The binder covered a patch on a bacterial GAF domain-containing protein where aromatic and aliphatic side chains from strands, loops and helices lay among charged residues, most of them basic.

Target sequence: MGEKNDIKSINEDIARRFSSIADKLKQASNIVDLLETLLDEVENKFHVPFVWFSFIEDEKNAPIIRNIASSDKLKIRLNLISRTSLEKLVLGEPKPVLINKTLKPYYKLFPERKKYFVKSMAIVPLQIKNEIIGSWNNGDVSAERYSPDMDTYFLQKCAQLISMRLAEFTASSG

Starting minibinder, 68 residues: SAEEEELIKQAKVIIKAIKEAKKTGKFKEPEEQENARDFLSDLLNFYEKNGGSEEYLELIKEVKELIK

Modelled complex:
């Protein structure tokens, strides 16, 4: 009885934290604001030590890449990757991929800097018009943060929101 | 600089991970040693190219000491 209430309370707390992030992402005014907000929320409120982005280097992503390159905070976290490489790593699916073993195949997602001590990571695909355009990547020195058997529901919900906001900002081409 | 600030943040996380690995004996593993040396090399290369704050230099010193 008490254990079931504690599990319910934990799930409600997790849902509240993601709802808070979602509210802030909905308030973002442009691409830079959106991604800097995501970065700040994930690093500061969930204490994720490594957060970065991989975007497919093609012409339709040029507005996103230009905006990221214009931010001192974001540009050092940008990785450019081929469509073939990214789709292979996420098996063509828009679902988060959680890895805590055999990380070397995923090193293509990392910026020029070496990925020191990352023992687990979450690769969260981003999508516009049902096409993967990049990924939001999270890493930790602990193998326990991102276990492959963990529920990815809230990561998927955040990715859907980020993707929707990216689509809005690129459609307006402000 | 934003790049130096990020390196400082990463260094603090990595130093903590190395200290934990030393307590558990895992730091003796060749891969752990190689990763620490590679990180130190990147800190030194950045400093040679760009300079760094006093805090940045103290972190380099701490990583060097931990690797010994």

Two binder helices met this surface. On helix 1, Q10, V13 and A17 lay along the target's nonpolar P49, F50 and V141. On helix 2, N35, D38, F39 and D42 gathered around the target's aromatic pair, Y116 and F117. All structures and changes in binding were computed from modelled interfaces, not measured. Each variant was compared with the parent sequence, the best design up to that point.

## Variant 1: V13M, F39M

The replacements V13M and F39M ranked worse than the starting sequence. V13 had rested against target P49, F50 and V141, and F39 against Y116. Flexible methionines may have fitted these surfaces less well, but the variant could not be placed reliably on the target.

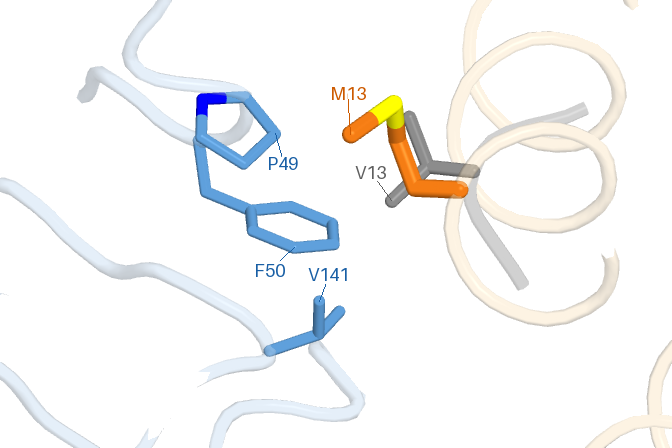
V13M beside target P49, F50 and V141, with the old side chain gray, the new one orange and target residues blue. Here and below, any dashes link polar atoms that lie close in one sampled model; only those that persist from model to model count as bonds in the text.

## Variant 2: E3D, N35M, A36P

Together, E3D, N35M and A36P were predicted to diminish binding. E3 had formed a salt bridge with target R113, while N35 lay against F117 and A36 grazed it. The new contacts were uncertain, although aspartate shortens the acid's reach and proline could have distorted helix 2.

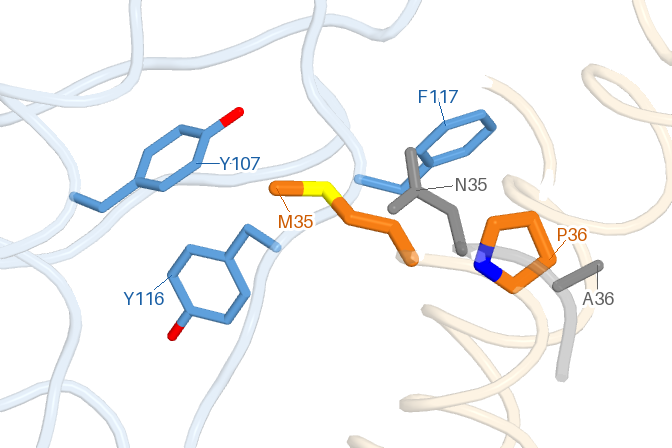
N35M and A36P near target Y107, Y116 and F117.

## Variant 3: A17R, D42A

A17R with D42A scored below the parent sequence. A long, charged side chain replaced the methyl group touching target V141, and the carboxylate that hydrogen-bonded to target Y116 was removed. Either could have been costly, and no dependable arrangement emerged to distinguish them.

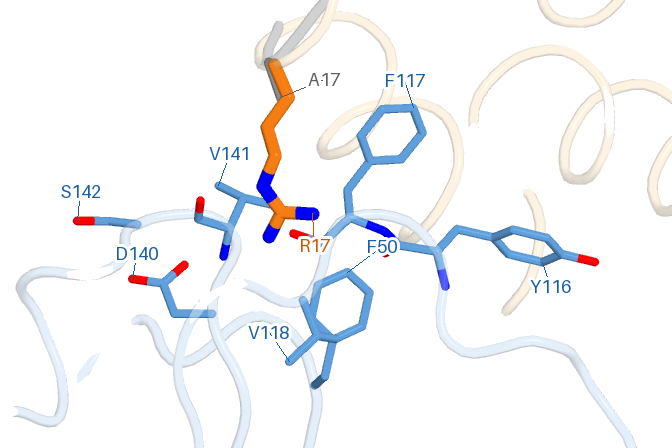
A17R laid onto the parent's pose, among target F50, Y116, F117 and V141.

## Variant 4: A2N, N35I, F46D

The combination of A2N, N35I and F46D was computed to be unfavorable. A2 had touched target D72 and N35 had touched F117, but the variant's placement was unresolved. Binder F46 had no lasting target contact, so any harm from aspartate there may have involved the binder's own fold.

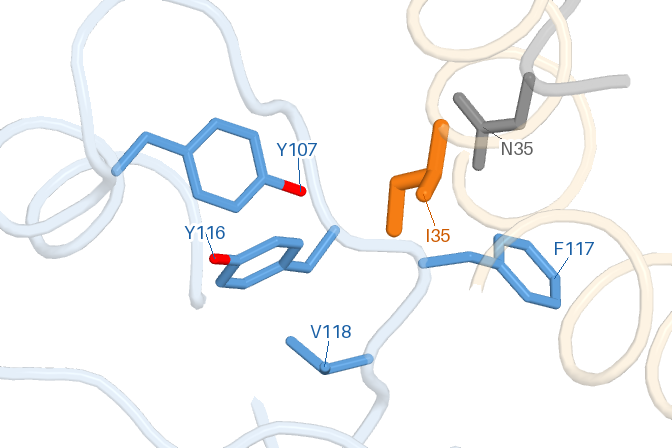
N35I with target Y107, Y116, F117 and V118.

## Variant 5: E3F, V13Y, A36I

A variant carrying E3F, V13Y and A36I was predicted to bind worse. It lacked the acid that had paired with target R113 and added bulk at positions facing P49, F50 and F117. Crowding was plausible, but the modelled geometry was too uncertain to show it.

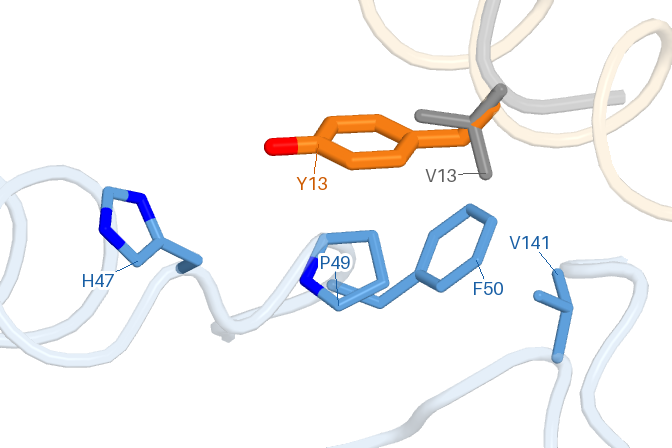
V13Y beside target H47, P49, F50 and V141.

## Variant 6: E6L, Q10N, K23R

E6L, Q10N and K23R, all on helix 1, ranked far better and were carried forward. E6 had formed a salt bridge with target R77, but also sat near the acidic E43. L6 packed against I76 and R77, probably relieving that repulsion while offering a nonpolar surface. N10 kept the contact with target F50, and R23 stayed off the interface. Binder K9 gained a hydrogen bond to the target's P49 backbone, and I14 reached Y116. No replacement could be credited alone.

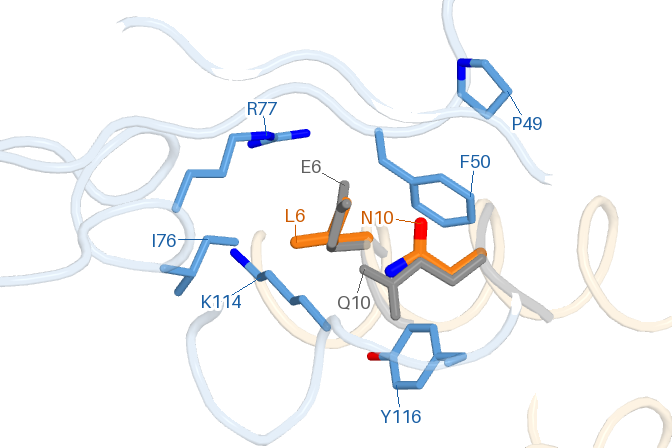
E6L and Q10N among target P49, F50, I76 and R77.

## Variant 7: I18L, E32Q, D42W

I18L, E32Q and D42W scored far below the new parent sequence. They reshaped a side chain touching target F117 and removed the acids that paired with K119 and hydrogen-bonded to Y116. Those polar losses may have mattered, though no reliable binding mode was found.

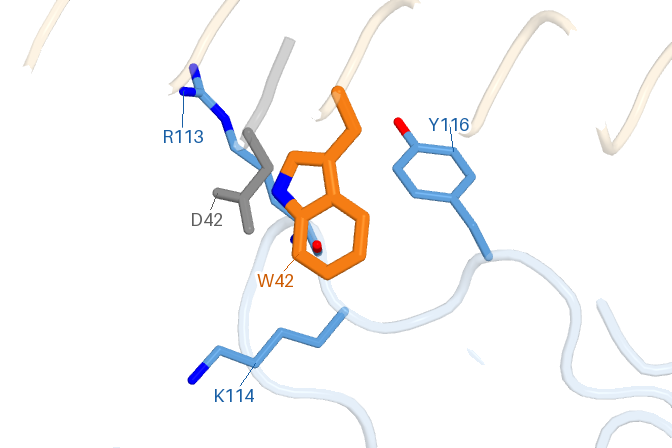
D42W near target R113, K114 and Y116.

## Variant 8: A36Y, D38Q, D42M

On helix 2, A36Y, D38Q and D42M were predicted to diminish binding. Q38 met target Y116, and M42 exchanged the hydrogen bond to Y116 for packing against R113 and F117. Binder positions 18 and 36 lost contact with F117, V13 with F50, and I14 with Y116. The new packing, including binder F39 on F117, apparently did not compensate.

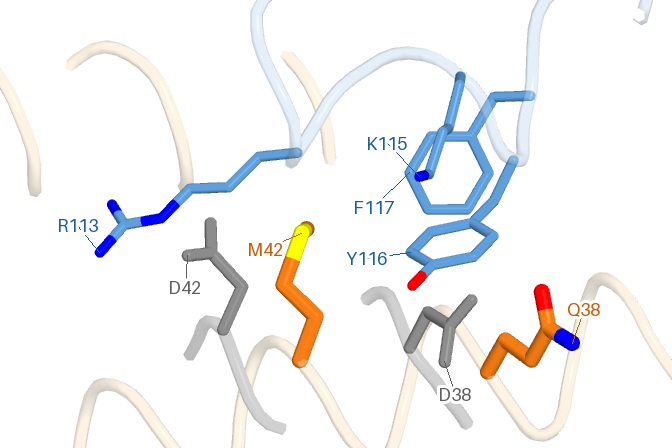
D42M and D38Q with target R113, K115, Y116 and F117.

## Variant 9: A2R, I18V, D42I

With A2R, I18V and D42I, the binder ranked far worse. The old side chains had contacted target D72, F117 and Y116, respectively, and their successors could not be located with confidence. Isoleucine cannot supply aspartate's hydrogen bond, and repeated setbacks on replacing D42 suggested a role for that acid, though it was never changed alone.

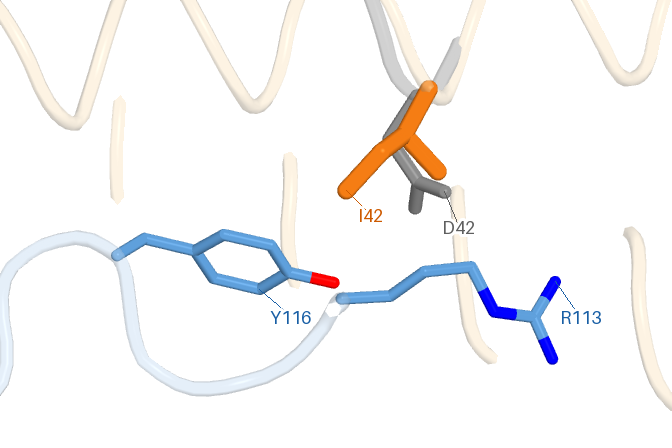
D42I laid onto the parent's pose, beside target R113 and Y116.

## Variant 10: K9L, N10H, E32S

K9L, N10H and E32S were predicted to boost binding and entered the parent sequence. L9 packed against target P49, while H10 took over K9's hydrogen bond to the P49 backbone and still touched F50. This exchange plausibly served both the proline's nonpolar ring and its polar backbone. Binder I14 replaced V13 against F50. S32 gave up the salt bridge to target K119, which thus appeared dispensable.

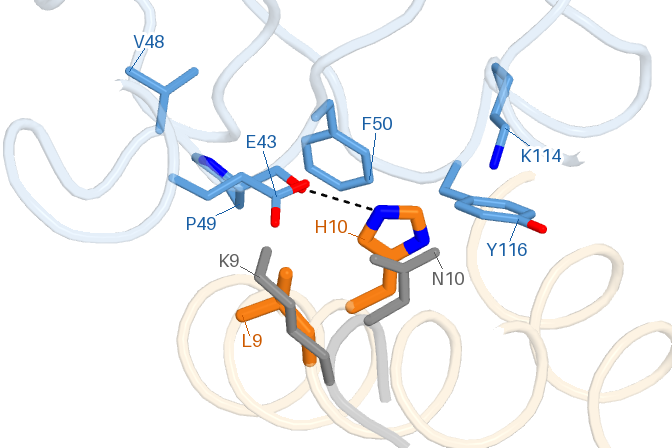
N10H and K9L among target E43, P49, F50 and K114.

## Variant 11: L6Y, V13T

The pair L6Y and V13T was computed to be strongly unfavorable. Y6 still met target I76 and R77, and T13 kept P49 and V141 while adding F50, so the contacts did not explain the drop. Tyrosine's bulk, or hydroxyl groups against nonpolar surfaces, may have contributed.

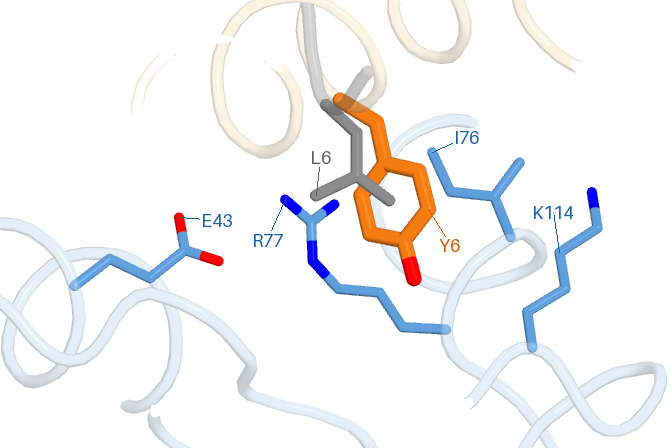
L6Y beside target E43, I76, R77 and K114.

## Variant 12: L9H, S32I

L9H with S32I ranked worse than the parent sequence. H9 hydrogen-bonded to the target's P49 backbone as H10 lost that bond, suggesting competition for one acceptor. I32 gained packing against target F117, but I14 lost its contact with F50.

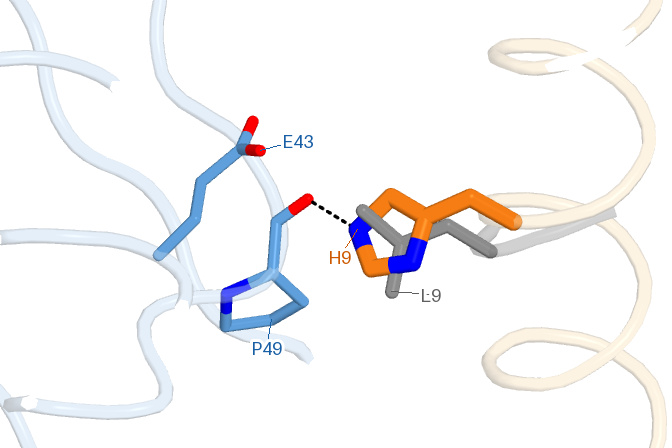
L9H near target E43 and P49.

## Variant 13: L9I, V13A

The binder with L9I and V13A was predicted to bind better and became the parent sequence. Both new side chains touched target P49, although alanine no longer reached V141. Binder L6 gained contact with target W52, F39 met K114, and D38 formed a salt bridge with R113. Meanwhile I14 left F50 and Y116, and A17 left F117. The smaller residue at position 13 may have let the helices settle differently.

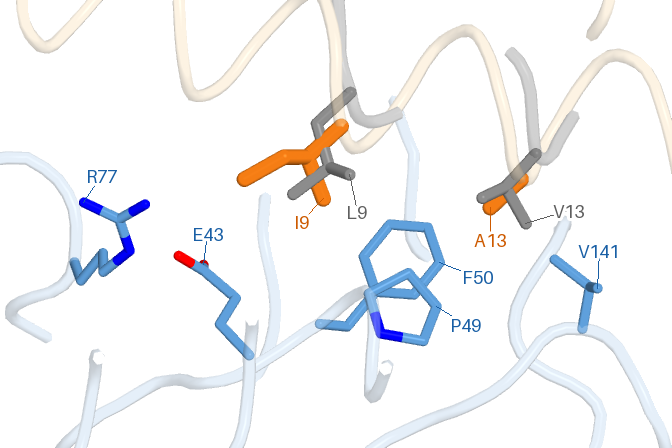
L9I and V13A with target E43, P49, F50, R77 and V141.

## Variant 14: S32Y, N35A

S32Y and N35A scored about level with the parent sequence and were not kept. Y32 added packing against target F117, and A35 preserved asparagine's contacts with Y116 and F117. Loss of the bridge from binder D38 to target R113 may have offset any gain.

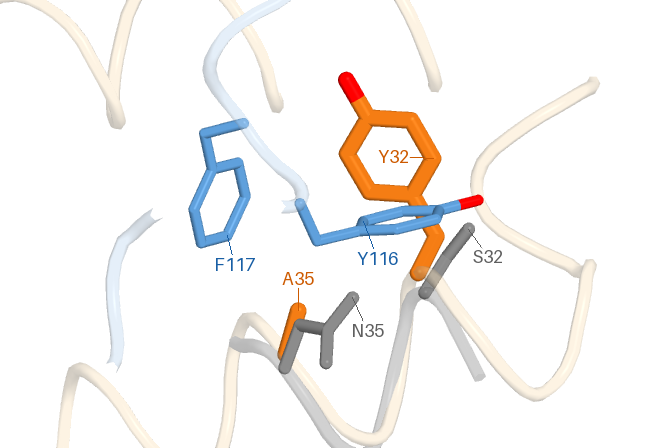
N35A and S32Y beside target Y116 and F117.

## Variant 15: K26E, S32Y, N35A

Combining K26E with S32Y and N35A left predicted binding essentially unchanged, and the parent sequence stood. Y32 and A35 packed as before, E26 in a binder loop formed a new salt bridge with target K119, and binder E31 met Y116. Comparison with the preceding variant suggested that the bridge added little, perhaps because water competed for its charges.

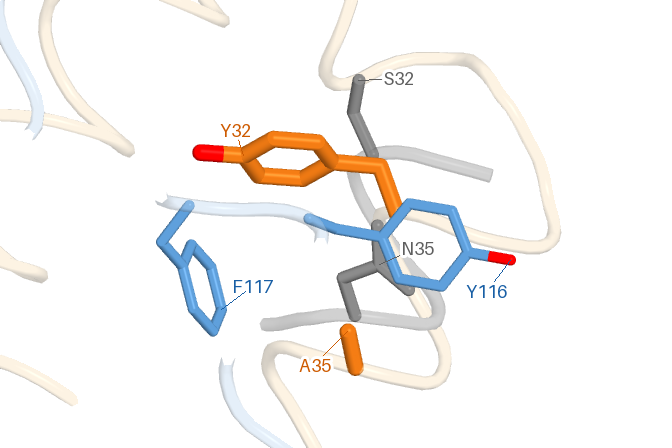
N35A and S32Y in this variant, with target Y116 and F117.

## What the target favored

Variant 13 was the best design overall and ranked far better than the start. It carried E6L, K9I, Q10H, V13A, K23R and E32S.

Final sequence: SAEEELLIIHAKAIIKAIKEAKRTGKFKEPESQENARDFLSDLLNFYEKNGGSEEYLELIKEVKELIK

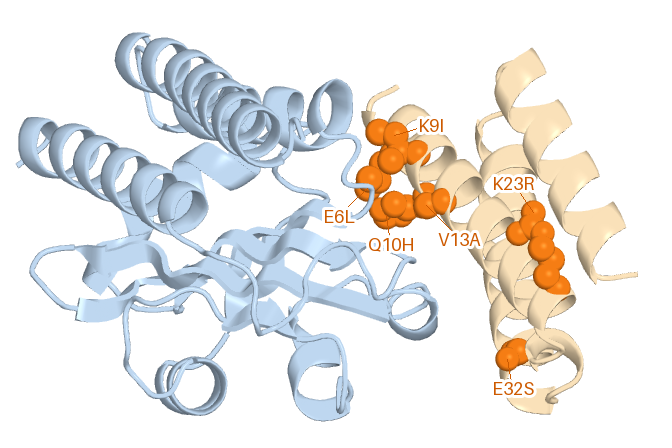
The final complex, with the target pale blue, the binder pale orange and side chains that differ from the start as orange spheres.

The predictions favored a compact, largely nonpolar face on helix 1: leucine at position 6 against target W52 and I76, a branched aliphatic residue at 9 and alanine at 13 against P49, and alanine at 17 against V141. Histidine at 10 combined a hydrogen bond to the P49 backbone with packing against F50, W52 and K114. The binder's hydrophobic I14 and F39 covered target K114 and F117, while aspartates at 38 and 42 on helix 2 paired with R113.

Because replacements came in groups, the cautions remained inferences. The predictions disfavored variants with tyrosine at 6, histidine at both 9 and 10, a larger or polar residue at 13, or a nonpolar substitute for D42. Extra contacts from positions 26 and 32 brought no clear computed benefit.